Target, a bacterial YcfA-like protein: MSKAEKLLAKMRTNPRGWRIDELETVAKRFGIDVRKTGGSHFVFLHPDSELAVTIPFKRPIKPVYVTQFLALLDDIGAEE

Starting antibody Fv, with heavy (HC) and light (LC) chains each numbered sequentially: VH: QVQLQESGPGLVKPSQTLSLTCSFSGFSLSISKIRAGWIRQPSGKGLEWLAYINSKGRTAYNPSLKSRLTISKDTSKNQVSLKITSVTAADTAVYFCARVRLGFLSYWGQGTLVTVSS VL: DIQMTQSTSSLSASVGDRVTITCRASQRIGIYLAWYQQKPGKAVKLLIYYTDNLESGVPSRFSGSGSGTDYTLTISSLQQEDFATYFCQQSYSRPRTFGQGTKLEIK

All structures and binding outcomes here are computed predictions, not measurements.

## Candidate 1: HC L102->N

In CDR-H3, L102 rests against target F30, I76 and A78, and shares a backbone hydrogen bond with I76. Does L102->N strengthen the binder's hold?

Result: No, predicted binding weakens, so the starting design remains the baseline. The variant cannot be placed reliably, but polar asparagine probably suits this hydrophobic patch poorly.

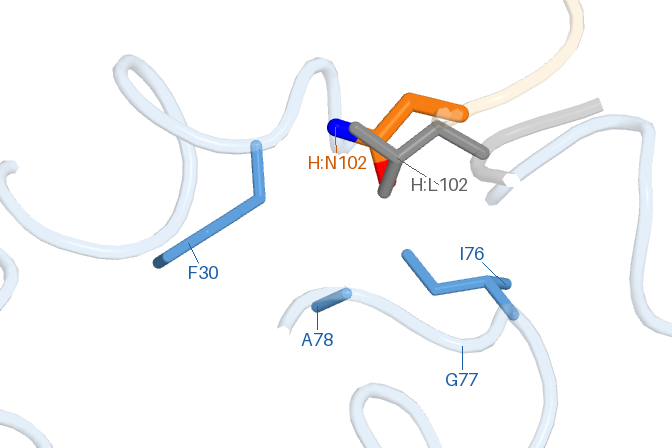
HC L102->N near target F30, I76, G77 and A78, with the old side chain gray, the new one orange and target residues blue. Dashes in these pictures mark polar contacts in a single prediction; the text counts only contacts that most of the models share.

## Candidate 2: HC K33->H

K33 in CDR-H1 only grazes target E80. What verdict would you give K33->H?

Result: Neutral; predicted binding is flat, and the baseline stands. Histidine also grazes E80, suggesting that lysine's charge contributes little here.

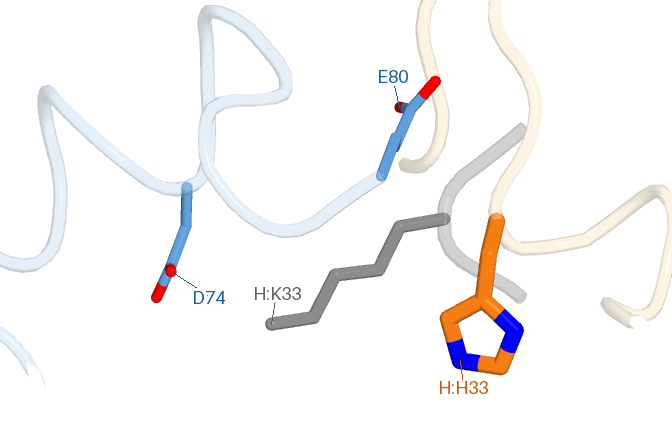
HC K33->H with target D74 and E80.

## Candidate 3: LC Y32->F

Y32 in CDR-L1 lies against target G31 and P47 and hydrogen-bonds to the G31 backbone. What is Y32->F likely to do to binding?

Result: Likely diminish it, according to the prediction, so tyrosine stays. The new contacts are uncertain. Phenylalanine keeps the ring but lacks the hydroxyl, which points to the hydrogen bond as the loss.

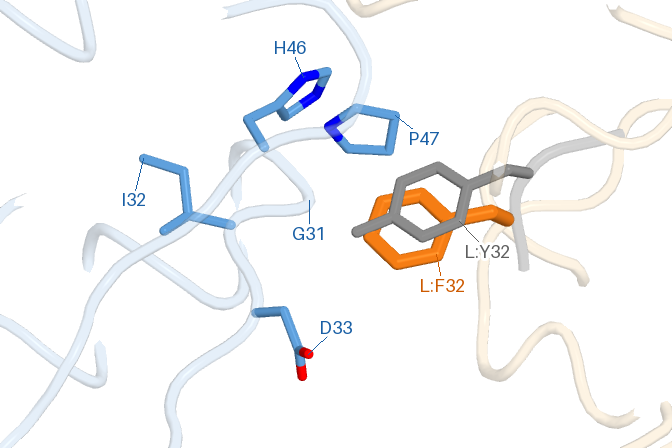
LC Y32->F with target G31, I32, D33, H46 and P47.

## Candidate 4: HC V100->I

V100 in CDR-H3 brushes target D48 and E80. How does V100->I alter the interaction?

Result: The modelled interaction is essentially unaltered, and the swap is dropped. Isoleucine brushes only E80, and HC L102 loses its backbone bond to target I76. The extra carbon appears to find nothing useful to touch.

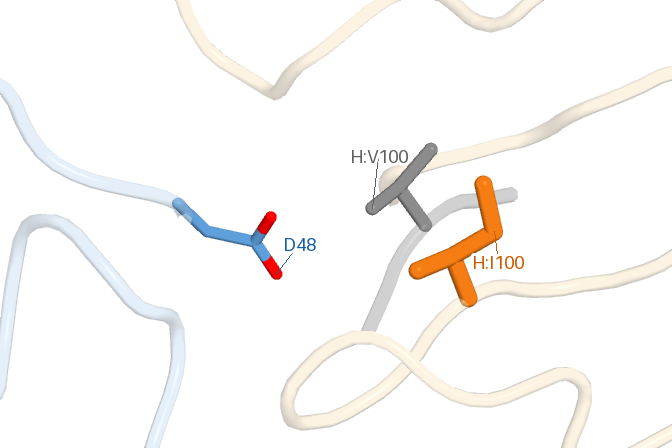
HC V100->I beside target D48.

## Candidate 5: HC Y52->G

Y52 in CDR-H2 has marginal contact with target D48 and D75. Does Y52->G strengthen binding?

Result: No, predicted binding stays about the same, and Y52 remains. Glycine makes no lasting contact. HC S55 gains a hydrogen bond to target E80, while HC R35 loses its packing against D75 and HC L102 its backbone bond to I76. The ring seems dispensable for binding.

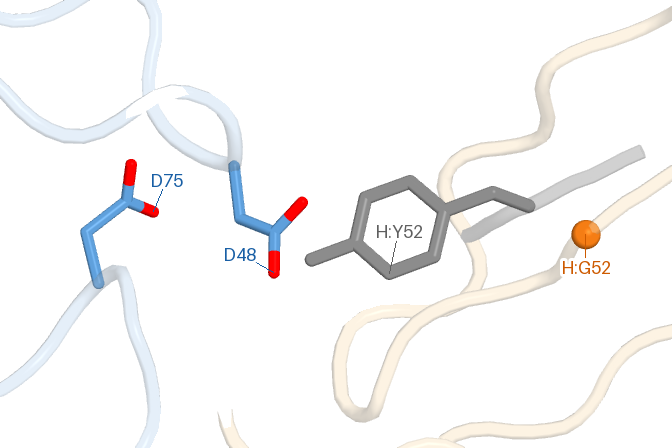
HC Y52->G with target D48 and D75.

## Candidate 6: HC R99->N

R99 in CDR-H3 lies against target E80 and forms a salt bridge with it. Is binding tighter, looser or the same with R99->N?

Result: About the same, as computed; the baseline holds. Asparagine has no stable target contact. HC R35 and R101 also engage E80, which may make this bridge redundant.

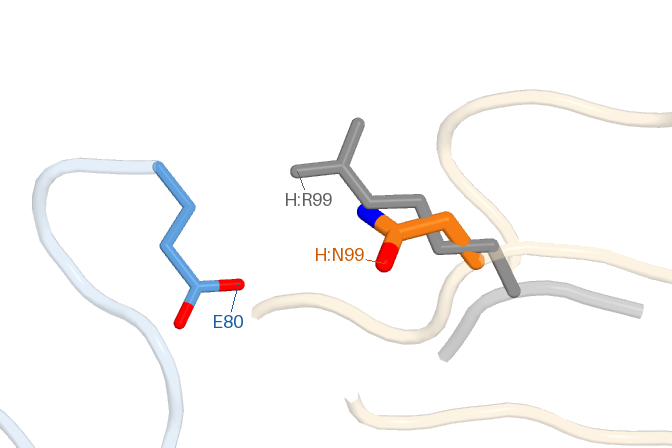
HC R99->N beside target E80.

## Candidate 7: HC R101->K

R101 in CDR-H3 presses against target E80 and hydrogen-bonds to its backbone. Does R101->K strengthen the binder's grip?

Result: No, predicted binding stays roughly where it was, so arginine remains. Lysine only skims E80. HC R35 loses packing against target D75, and HC L102 loses both packing and its backbone bond with I76. The contacts do not explain why this costs so little.

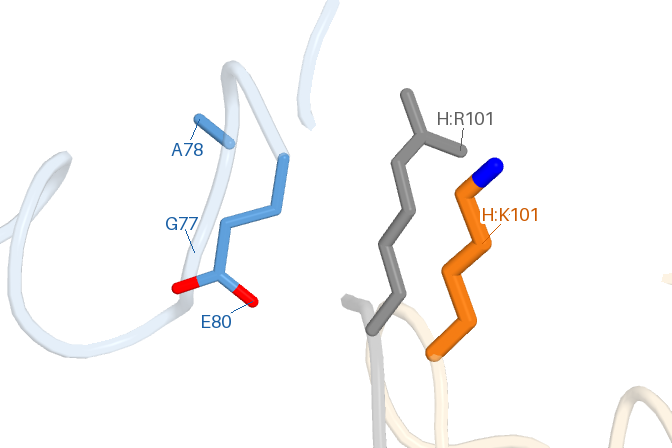
HC R101->K with target G77, A78 and E80.

## Candidate 8: HC G103->Y

G103 in CDR-H3 just reaches target D48. What is your verdict on G103->Y?

Result: Unfavourable; predicted binding goes down, and the swap is discarded. No dependable pose emerges, but tyrosine's ring is plausibly too large for the space beside D48.

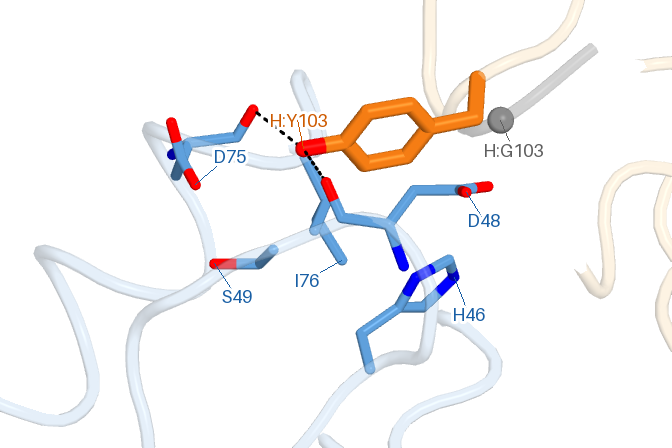
HC G103->Y with target H46, D48, S49, D75 and I76.

## Candidate 9: LC S91->R

S91 in CDR-L3 lightly touches target P47. What is S91->R likely to do?

Result: It is predicted to diminish binding, so serine stays. The variant's placement is uncertain. A long, charged side chain may crowd a site that accommodates serine.

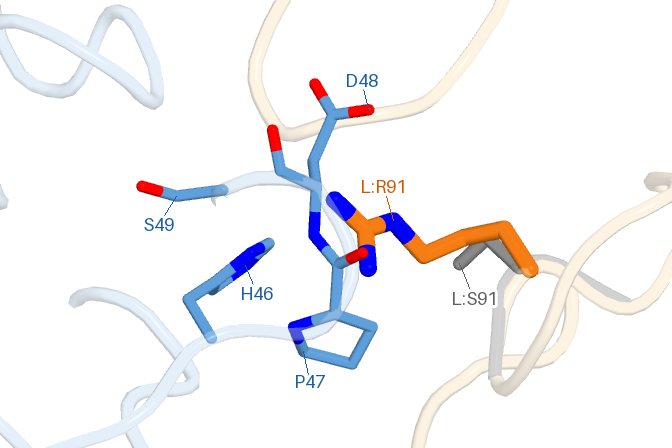
LC S91->R overlaid on the baseline pose, with target H46, P47, D48 and S49.

## Candidate 10: LC Y32->N

Y32 in CDR-L1 covers target G31 and P47 and bonds to the G31 backbone. How does Y32->N alter the interaction?

Result: The computed interaction is diminished, with no trustworthy pose, and the baseline is unchanged. Asparagine can form hydrogen bonds but is short and has no ring. Taken with Y32->F, this suggests the site needs ring and hydroxyl together.

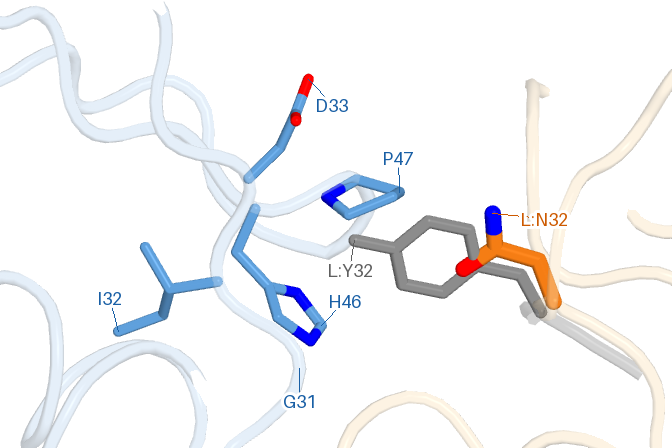
LC Y32->N overlaid on the baseline pose, with target G31, I32, D33, H46 and P47.

## Candidate 11: HC G103->A

G103 in CDR-H3 has no side chain and scarcely meets target D48. Does G103->A strengthen binding?

Result: Yes, predicted binding strengthens, and A103 joins the baseline. Its backbone hydrogen-bonds to D48, and LC Y32 gains a bond to the target D33 backbone. HC R35 loses packing against target D75, while HC L102 loses its I76 backbone bond and A78 packing. A methyl group may steady the loop without the crowding suspected for tyrosine.

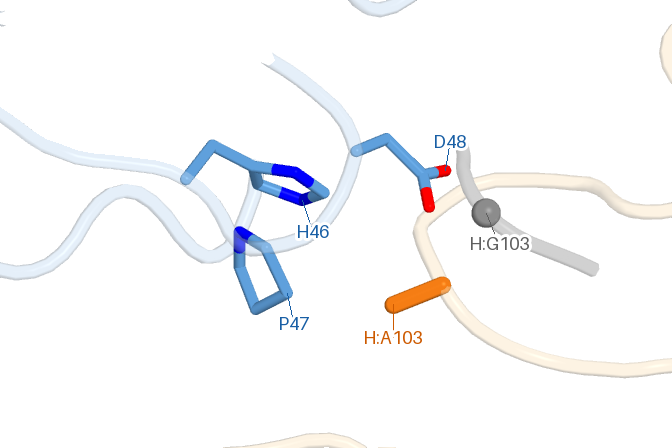
HC G103->A with target H46, P47 and D48.

## Candidate 12: LC R96->K

R96 in CDR-L3 forms a salt bridge with target D48 and hydrogen-bonds to the P47 backbone. Is binding tighter, looser or the same with R96->K?

Result: Tighter in the prediction, and K96 is carried forward. Lysine keeps only the salt bridge. HC L102 regains its I76 bond and A78 packing, and HC A103 settles against D48, although HC R35 loses its bridge to target E80. The slimmer cation may give CDR-H3 room to seat.

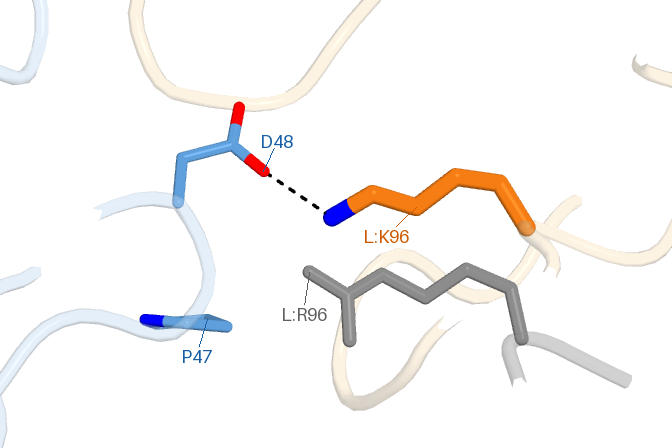
LC R96->K with target P47 and D48.

## Candidate 13: LC N53->R

N53 in CDR-L2 makes no consistent contact with the target. Does N53->R strengthen the binder's hold?

Result: Yes, modelled binding strengthens, and R53 enters the baseline. It hydrogen-bonds to the backbone of target K28 and R29 and lies along R29, while HC R35 loses its bond to the target D75 backbone. Reaching the backbone of this helix apparently outweighs repulsion from R29's nearby positive charge.

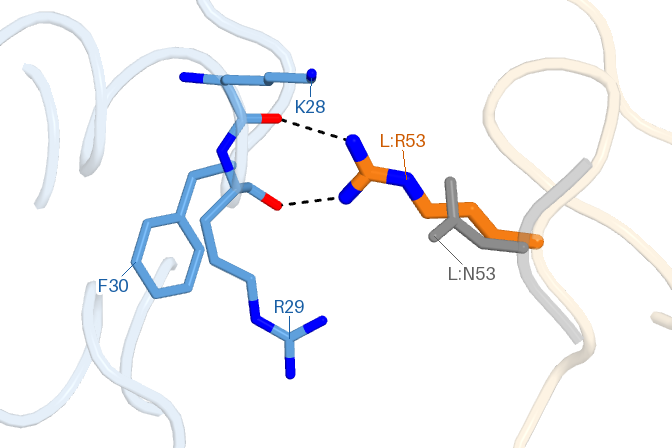
LC N53->R with target K28, R29 and F30.

## Candidate 14: LC S91->H

S91 in CDR-L3 makes only glancing contact with target P47. What verdict would you give S91->H?

Result: Strongly unfavourable; predicted binding falls sharply, and serine is retained. Histidine still just grazes P47. HC R35 gains a salt bridge to target D48, and HC R101 loses its bond to the G77 backbone. These shifts hardly explain so large a drop, though bulk may be the problem, as with arginine.

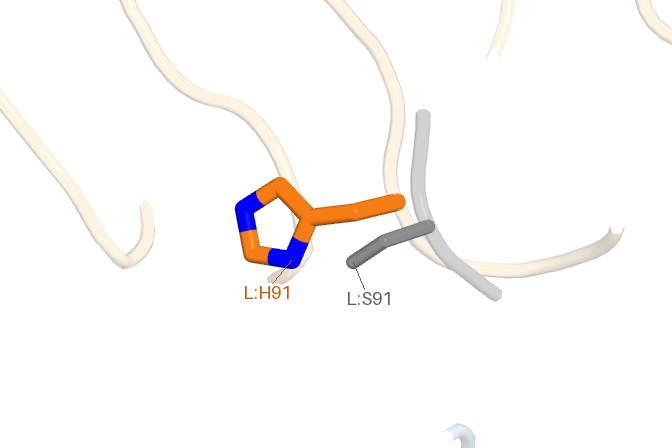
LC S91->H, with no target residue close enough to draw.

## Candidate 15: LC R94->I

R94 in CDR-L3 forms salt bridges with target D48 and E50. What is R94->I likely to do to binding?

Result: Likely nothing; the prediction hardly moves, so R94 stays. Isoleucine makes no persistent contact. LC K96 and HC R58 also pair with these acidic residues, perhaps cushioning the loss.

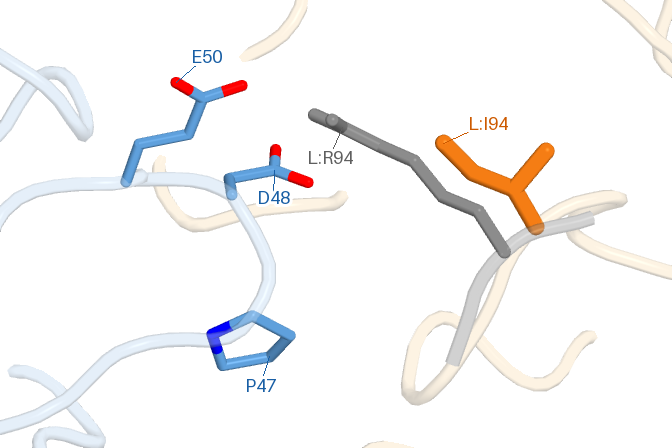
LC R94->I with target P47, D48 and E50.

## Candidate 16: LC R53->F

R53 in CDR-L2 bonds to the backbone of target K28 and R29 and rests against the like-charged R29. How does R53->F alter the interaction?

Result: The predicted interaction is greatly diminished, and arginine is kept. Phenylalanine still lies against R29 and removes the repulsion, but its side chain cannot donate hydrogen bonds. Those bonds therefore seem to be arginine's main contribution.

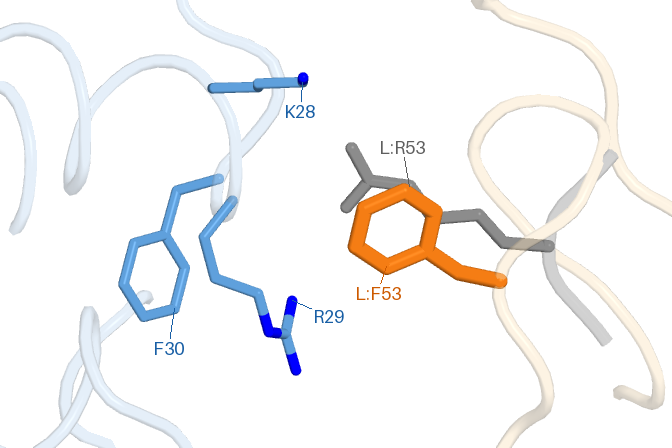
LC R53->F with target K28, R29 and F30.

## Candidate 17: HC R58->H

R58 in CDR-H2 sits against target E50 in a salt bridge. Does R58->H strengthen binding?

Result: No, computed binding stays about the same, leaving the baseline in place. Histidine scarcely reaches E50, so this bridge appears to add little, possibly because LC R94 also pairs with E50.

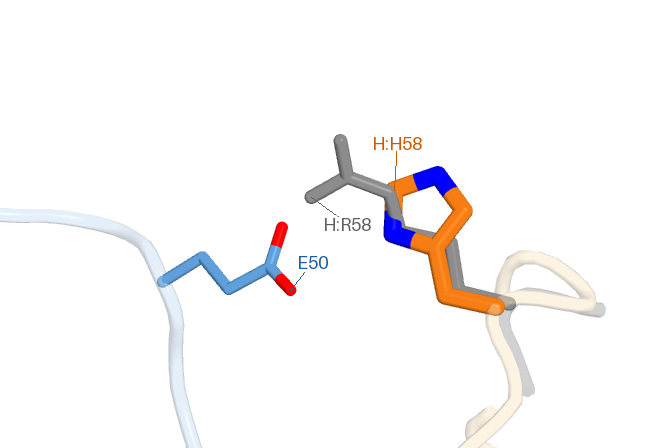
HC R58->H beside target E50.

## Candidate 18: LC Y92->F

Y92 in CDR-L3 skims target P47. Is binding tighter, looser or the same with Y92->F?

Result: About the same in the model, and the swap is not kept. Phenylalanine skims P47 too, suggesting that this hydroxyl has little role at the interface.

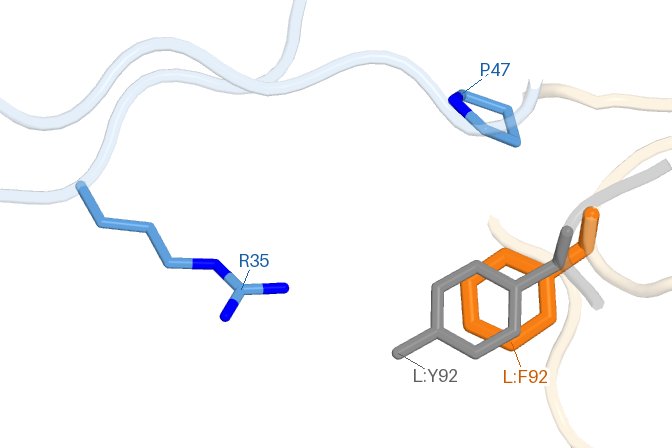
LC Y92->F with target R35 and P47.

## The best design

The best design carries HC G103->A, LC R96->K and LC N53->R. It is predicted to bind far better than the start, with moderate confidence in the modelled interface.

Final sequence: VH: QVQLQESGPGLVKPSQTLSLTCSFSGFSLSISKIRAGWIRQPSGKGLEWLAYINSKGRTAYNPSLKSRLTISKDTSKNQVSLKITSVTAADTAVYFCARVRLAFLSYWGQGTLVTVSS VL: DIQMTQSTSSLSASVGDRVTITCRASQRIGIYLAWYQQKPGKAVKLLIYYTDRLESGVPSRFSGSGSGTDYTLTISSLQQEDFATYFCQQSYSRPKTFGQGTKLEIK

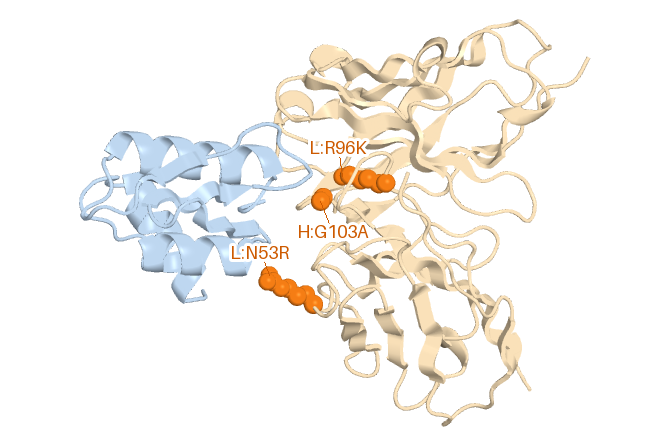
The final complex, with the target pale blue, the binder pale orange and side chains that differ from the start as orange spheres.

## What this target wants

The predictions favour a hydrophobic leucine at HC 102 against target F30, I76 and A78, and a tyrosine at LC 32 to cover G31 and P47 and bond to the backbone. At LC 53 they favour a long hydrogen-bond donor, arginine, reaching the backbone of target K28 and R29. Around target D48 they prefer a small alanine at HC 103, and lysine over arginine at LC 96.

In the final model, LC Y50 also contacts target F30, G31 and H46, and HC R35 meets I76 and again bridges to E80, but neither position is tested. The arginines at HC 58, 99 and 101 and LC 94 face acidic target residues, yet each tolerates the single replacement tried.

The predictions argue against bulky side chains at HC 103 or LC 91, a polar asparagine at HC 102, and swaps that give up the hydrogen bonds from LC Y32 or LC R53 to the target's backbone.